Client: The target is large ribosomal subunit protein uL16c from Barbarea verna, possibly just one domain of it: MLSPKRTRFRKQHRGRLKGISSRGNRICFGRYALQTLEPAWITSRQIEAGRRAMTRNVRRGGKIWVRIFPDKPVTVRPAETRMGSGKGSPEYWVAVVKPGKILYEMGGVPENIARKAISIAASKMPIKTQFIISE

The starting design is a 79-residue minibinder: PDKVYSIKVPDPDFGDGELIEIQLVLSPDDFSPSVYENLDDPETFKKNVEIFAEMFKGLSEEELKELVRKMFEFLKENQ

Consultant: All structures and binding effects here are computed by a model, not measured.

Client: Characterise the effect of the binder mutations N48M and I51V on binding.

Consultant: Predicted binding improves. Both sit in the binder's second helix. N48 only grazes target F69, whereas M48 lies against both F69 and W93. The smaller V51 keeps the contacts I51 makes with target F69, P70 and W93, and binder L24 now reaches F69 too. A flexible, nonpolar methionine plausibly suits these aromatic rings better than an amide, though the mutations aren't tested separately. This variant becomes the parent, the design that further mutations build on.

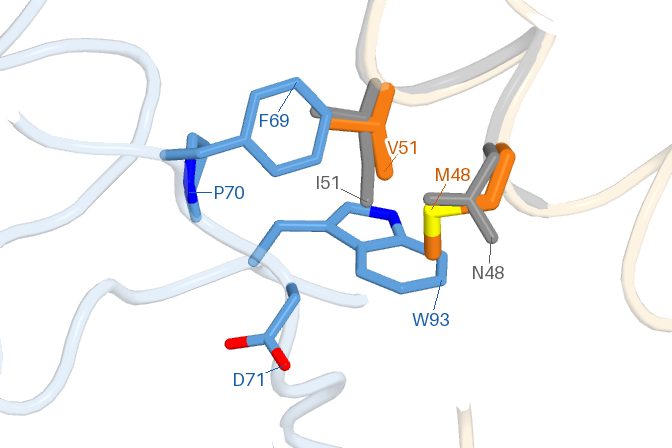
I51V and N48M near target F69, P70, D71 and W93, with old side chains in gray, new ones in orange and target residues in blue. The close-ups each come from a single predicted structure, whose polar contacts are dashed; the description keeps to bonds found in a majority of the models.

Client: Should the variant with S27E and F52K bind worse than the parent?

Consultant: Yes, it is predicted to bind far worse, so the parent stays. In a loop, S27 hardly reaches target S21, while E27 forms salt bridges with target R67 and K101. In the second helix, K52 still meets target F69, but puts a charge where F52 offers a ring. Binder L24 and V51 lose F69, and binder D11 loses its salt bridge to target R51. I infer that disturbing the nonpolar cluster outweighs the new charge pairs.

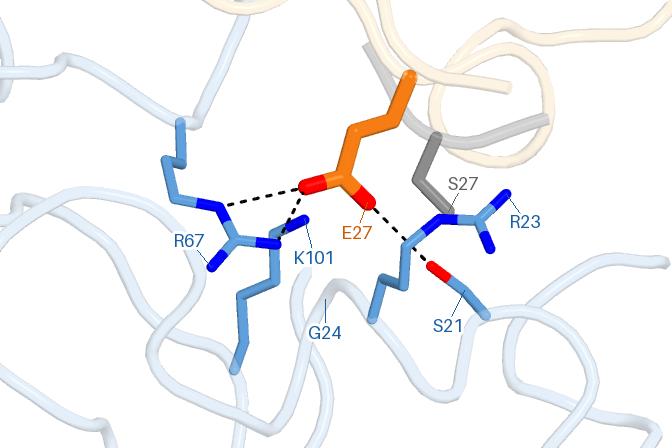
S27E with target S21, R23, G24, R67 and K101.

Client: What happens to affinity when E18V and L26I are introduced?

Consultant: Predicted affinity holds steady, and neither is kept. Loop position 18 has no lasting target contact in either model. On the second strand, isoleucine touches target F69 as leucine does, a conservative exchange, although binder M48 slips off target W93.

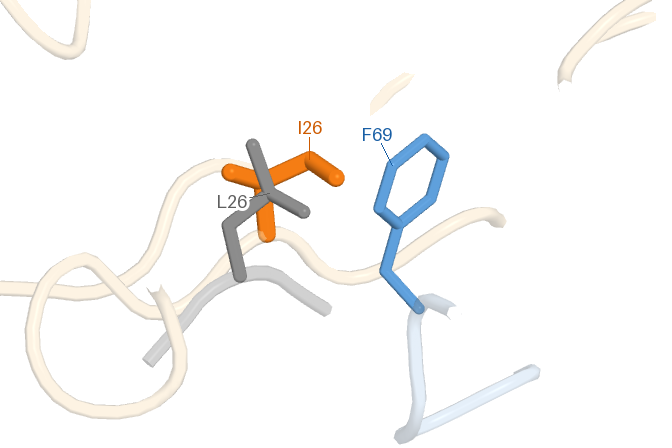
L26I beside target F69.

Client: Does T44F make the binder stickier?

Consultant: Yes, stickier in the prediction. T44, in the second helix, makes no stable contact with the target, but F44 rests against target W93. The larger aromatic side chain probably covers tryptophan surface that threonine cannot reach, and the gain comes despite a lost hydrogen bond between binder S32 and target D71. This is the new parent.

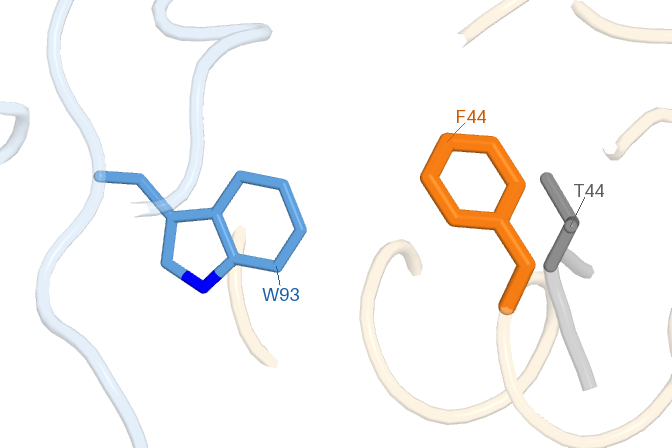
T44F beside target W93.

Client: Tell me whether E18H with F31H leaves binding better or worse.

Consultant: Far worse, by prediction, so both are dropped. In this parent E18 forms a salt bridge with target R60, which H18 gives up. Loop residue F31 lies against target F69 and D71; H31 hydrogen-bonds to D71 but leaves F69. Binder V51 and M55 also lose F69, with M55 picking up target S44 and R51, and binder E54 loses its hydrogen bond to S44. Polar histidine seems a poor fit for the F69 cluster, but the missing salt bridge may contribute.

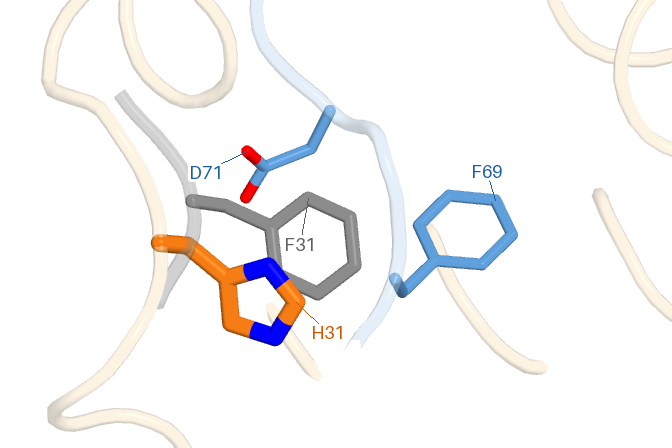
F31H with target F69 and D71.

Client: Could E18G and V35L give the binder a tighter hold?

Consultant: No, the modelled hold is looser, and the parent stands. Glycine removes the salt bridge to target R60 and makes the loop more flexible. In the first helix, L35 touches target D71 just as V35 does, adding bulk without a new partner. Either could be responsible.

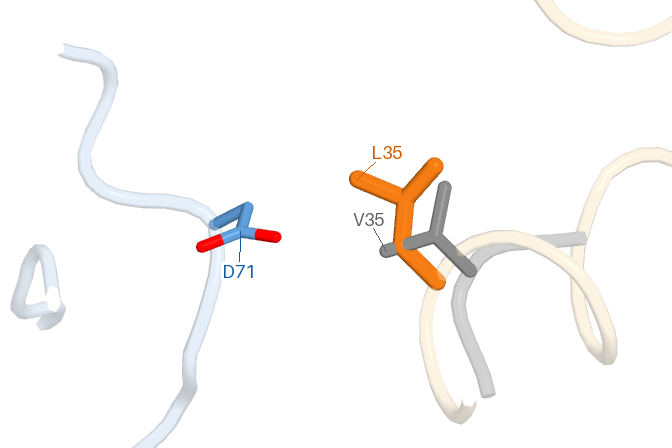
V35L beside target D71.

Client: How would you characterise the effect of Q23F?

Consultant: Predicted binding is essentially unaltered, so it isn't adopted here. Position 23 is on the binder's second strand, which pairs with a target strand through backbone hydrogen bonds to I64 and V66. Either side chain preserves those bonds and lies against target K63, I64 and W65, which may explain why the ring alone adds little.

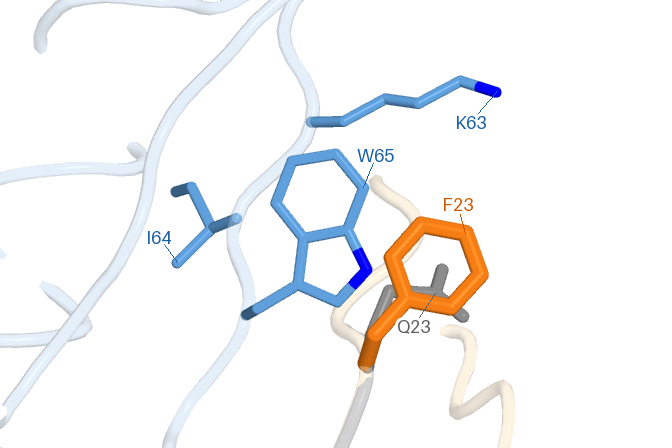
Q23F with target K63, I64 and W65.

Client: We are deciding what to keep. Should F14L with E54Q bind worse than the parent?

Consultant: No, it is expected to bind about the same, and the parent is retained. Loop residue F14 leans on target R59, a contact that L14 lacks. In the second helix, Q54 keeps the hydrogen bond E54 makes to target S44 but gives up its contact and salt bridge with R45. Both lost interactions appear dispensable in this setting.

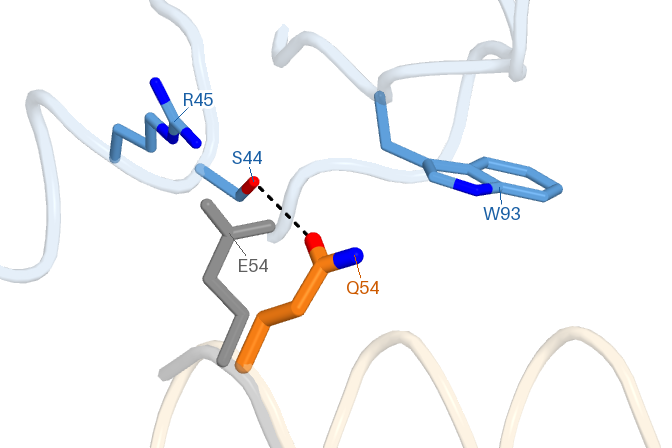
E54Q with target S44, R45 and W93.

Client: What happens to affinity with I20L and M71W?

Consultant: Predicted affinity falls sharply, and both are set aside. On the second strand, L20 keeps I20's contact with target T55 and adds R59. In the third helix, W71 touches target F69 as M71 does, but binder V51 loses F69. A bulky, rigid tryptophan may crowd that cluster, though the pairing leaves the cause uncertain.

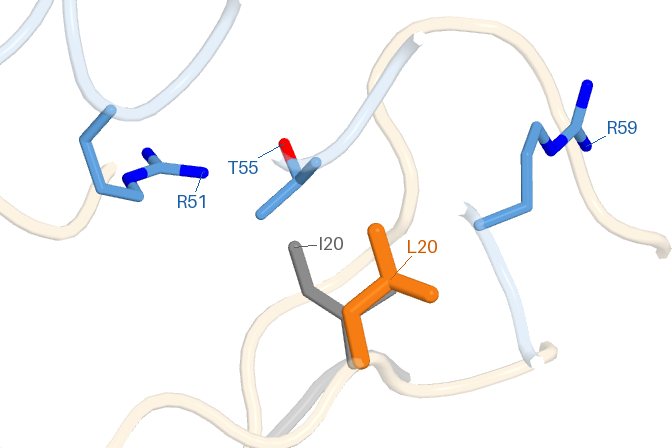
I20L with target R51, T55 and R59.

Client: Do P12L and Q23F together make the binder stickier?

Consultant: Yes, the model makes it stickier, and both pass into the new parent. F23 again keeps glutamine's contacts with target K63, I64 and W65, along with the strand pairing. Since Q23F alone is neutral on the same parent, P12L seems to make the difference, by itself or in combination. The contacts don't explain how, as proline and leucine both merely brush target R52. Replacing a rigid proline might let the loop settle differently.

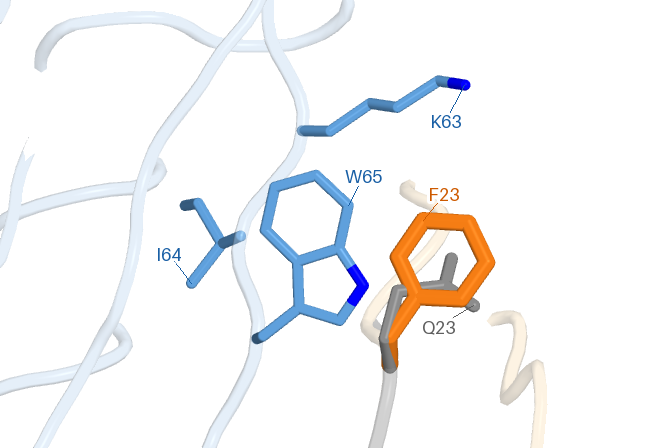
Q23F against target K63, I64 and W65.

Client: Is binding better or worse with V4L and F44N?

Consultant: Worse, as predicted by the model, so neither stays. On the first strand, L4 adds target C28 to V4's contact with F29, but N44 loses the contact F44 makes with target W93. The binder shifts: its I20 and E21 gain contacts with target V58, G62 and K63, while its D13 and F14 let go of target R52, R56 and R59. The result fits the earlier benefit of a ring at 44, although V4L may share the blame.

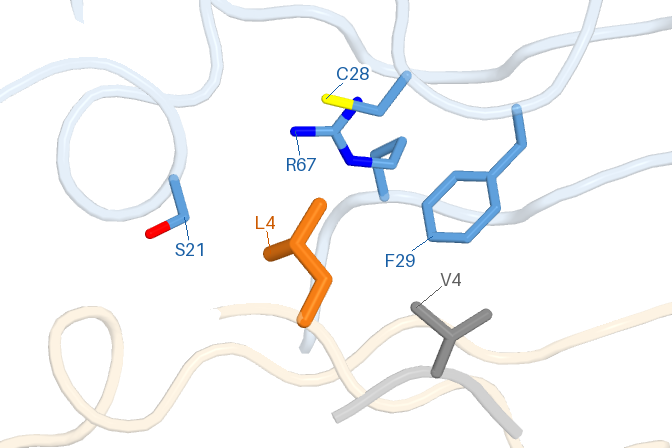
V4L, with the old binder laid onto the new pose, near target S21, C28, F29 and R67.

Client: Could L26I and M71P tighten the hold?

Consultant: No, the computed hold loosens, and the parent is unchanged. L26 and M71 both touch target F69, and neither replacement does. Binder L24 loses F69 as well, and binder V51 loses both F69 and P70. Because L26I is tolerated in an earlier variant, I suspect the proline, which shortens the side chain and can distort the third helix.

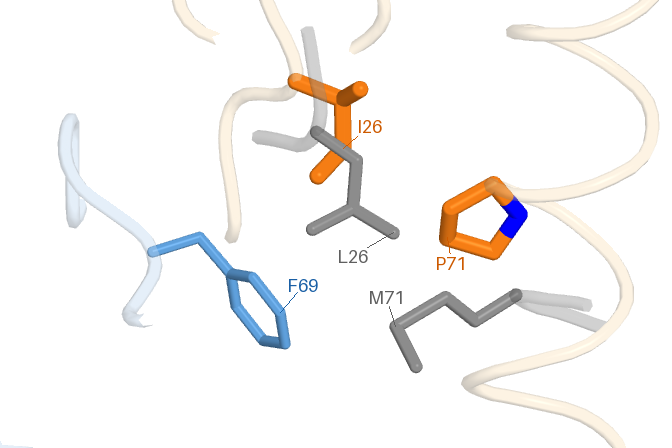
L26I and M71P around target F69.

Client: Characterise the effect of V35L with E54R.

Consultant: Predicted binding suffers, so the pair is discarded. L35 again just maintains the contact with target D71. R54 only skims target S44, R45 and E48, forfeiting E54's hydrogen bond to S44 and salt bridge to R45. Binder L26 also leaves target F69, and binder V51 leaves P70. A positive charge beside R45 is plausibly unwelcome, but V35L appears in another weakened variant and can't be cleared.

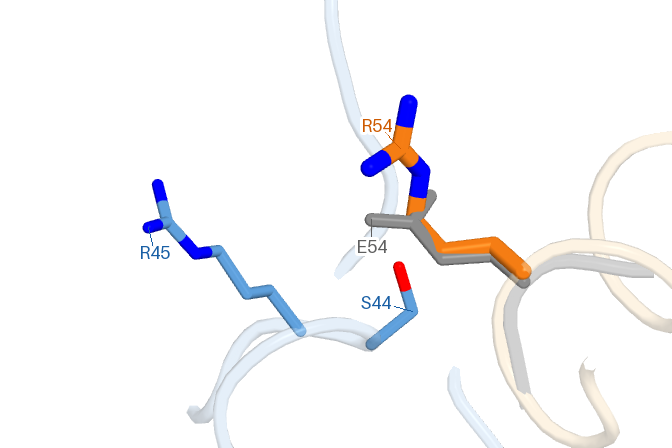
E54R with target S44 and R45.

Client: Should the P1M variant bind worse than the parent?

Consultant: No, about the same in the prediction, and it isn't carried forward. The binder's N-terminal proline makes only glancing contact with target G19 and I20, and methionine finds no lasting partner. Binder D11 gains a salt bridge with target R60 without evident benefit. This end of the chain seems peripheral.

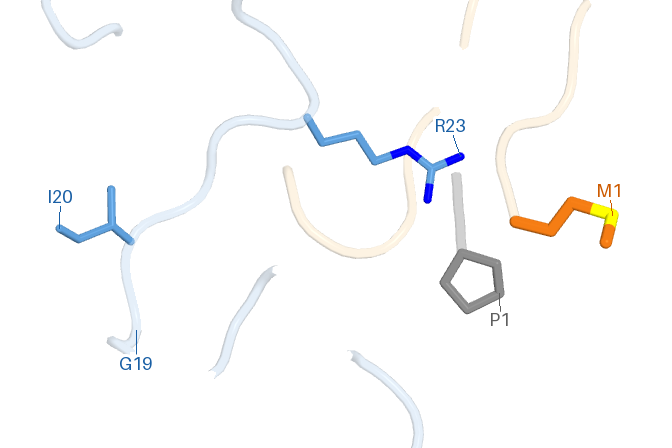
P1M near target G19, I20 and R23.

Client: What happens to affinity when D11G and L24I go in?

Consultant: Modelled affinity falls, and we stay with the parent. G11 removes the loop's salt bridge from D11 to target R59. On the second strand, L24 touches target V66 and F69, whereas I24, branched closer to the backbone, keeps only F69. Binder D13 and F14 also release target R52, R56 and R59, despite new contacts from binder S6, I20 and E21. The loop's loss of grip on the arginines is a plausible cause, though L24I may contribute.

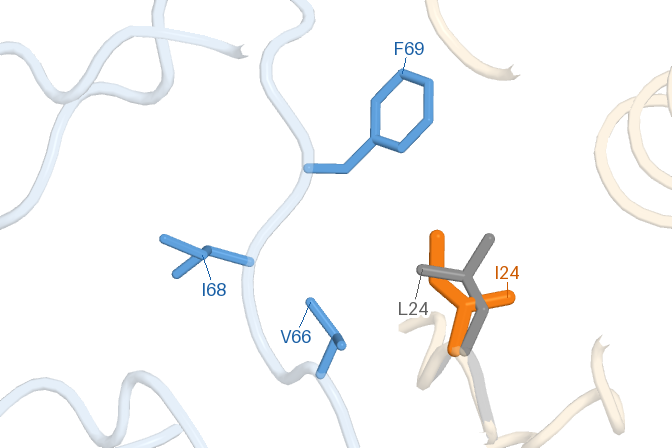
L24I with target V66, I68 and F69.

Client: Do F23D and E54Y make the binder stickier?

Consultant: No, it is predicted to be less sticky, and neither is kept. D23 preserves the strand pairing and adds a salt bridge to target K63 and a hydrogen bond to W65, but no longer lies against I64. Y54 touches target S44 and R45 and hydrogen-bonds to R45, in place of E54's salt bridge and its bond to S44. Binder E21 and I22 gain contacts with target K63 and I64, while binder V51 loses target P70. The new polar bonds may not repay the cost of stripping water from an aspartate, or tyrosine may fit poorly.

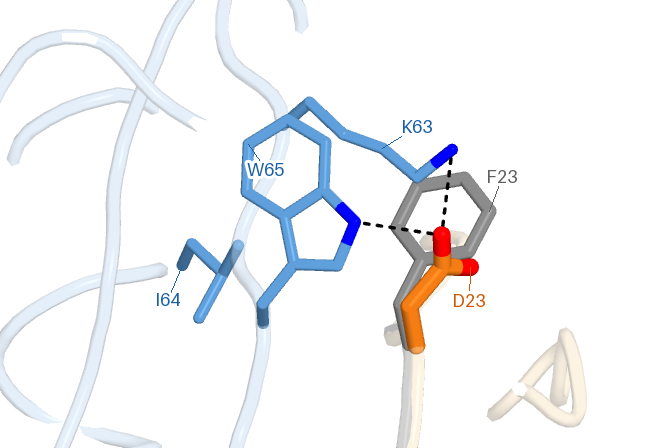
F23D with target K63, I64 and W65.

Client: Which design is best overall?

Consultant: The one carrying P12L, Q23F, T44F, N48M and I51V. It is predicted to bind far better than the starting design, with a confidently modelled interface. Its sequence is: PDKVYSIKVPDLDFGDGELIEIFLVLSPDDFSPSVYENLDDPEFFKKMVEVFAEMFKGLSEEELKELVRKMFEFLKENQ

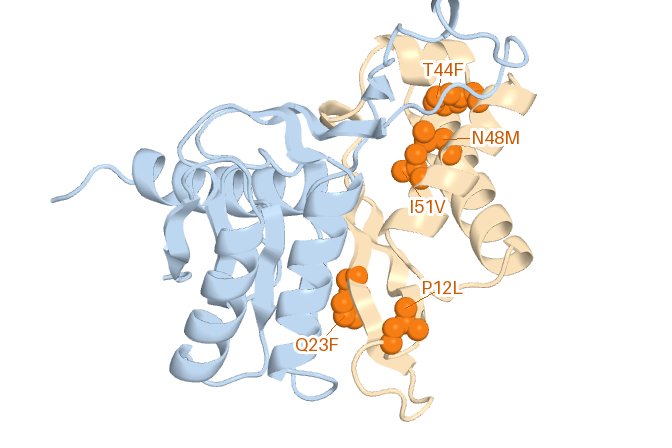
The whole final complex, with the target pale blue, the binder pale orange and side chains that differ from the start as orange spheres.

Client: So what does this target want from a binder?

Consultant: The predictions favor a nonpolar cradle around target F69, P70 and W93, built from binder L24, L26, F31, M48, V51, F52, M55 and M71. An aromatic ring at binder position 44, against W93, is the clearest single gain.

They also favor a binder strand whose backbone, at positions 23 and 25, pairs with target I64 and V66. Glutamine or phenylalanine serves at 23, with phenylalanine best supported alongside leucine at 12.

Around that core, acidic side chains suit this positively charged target: binder D11, D13 and D16 meet target R59, R52 and R60, and binder D30 meets K101. At binder position 54, glutamate or glutamine can hydrogen-bond to target S44, while variants with arginine or tyrosine fare worse.

Although these mutations all come in pairs, the predictions argue against charged or polar replacements at binder positions 31, 44 and 52, tryptophan or proline at 71, leucine at 35, and glycine at 11 or 18. Above all, they favor keeping the F69 cluster intact, since new salt bridges or hydrogen bonds don't rescue the variants that disturb it.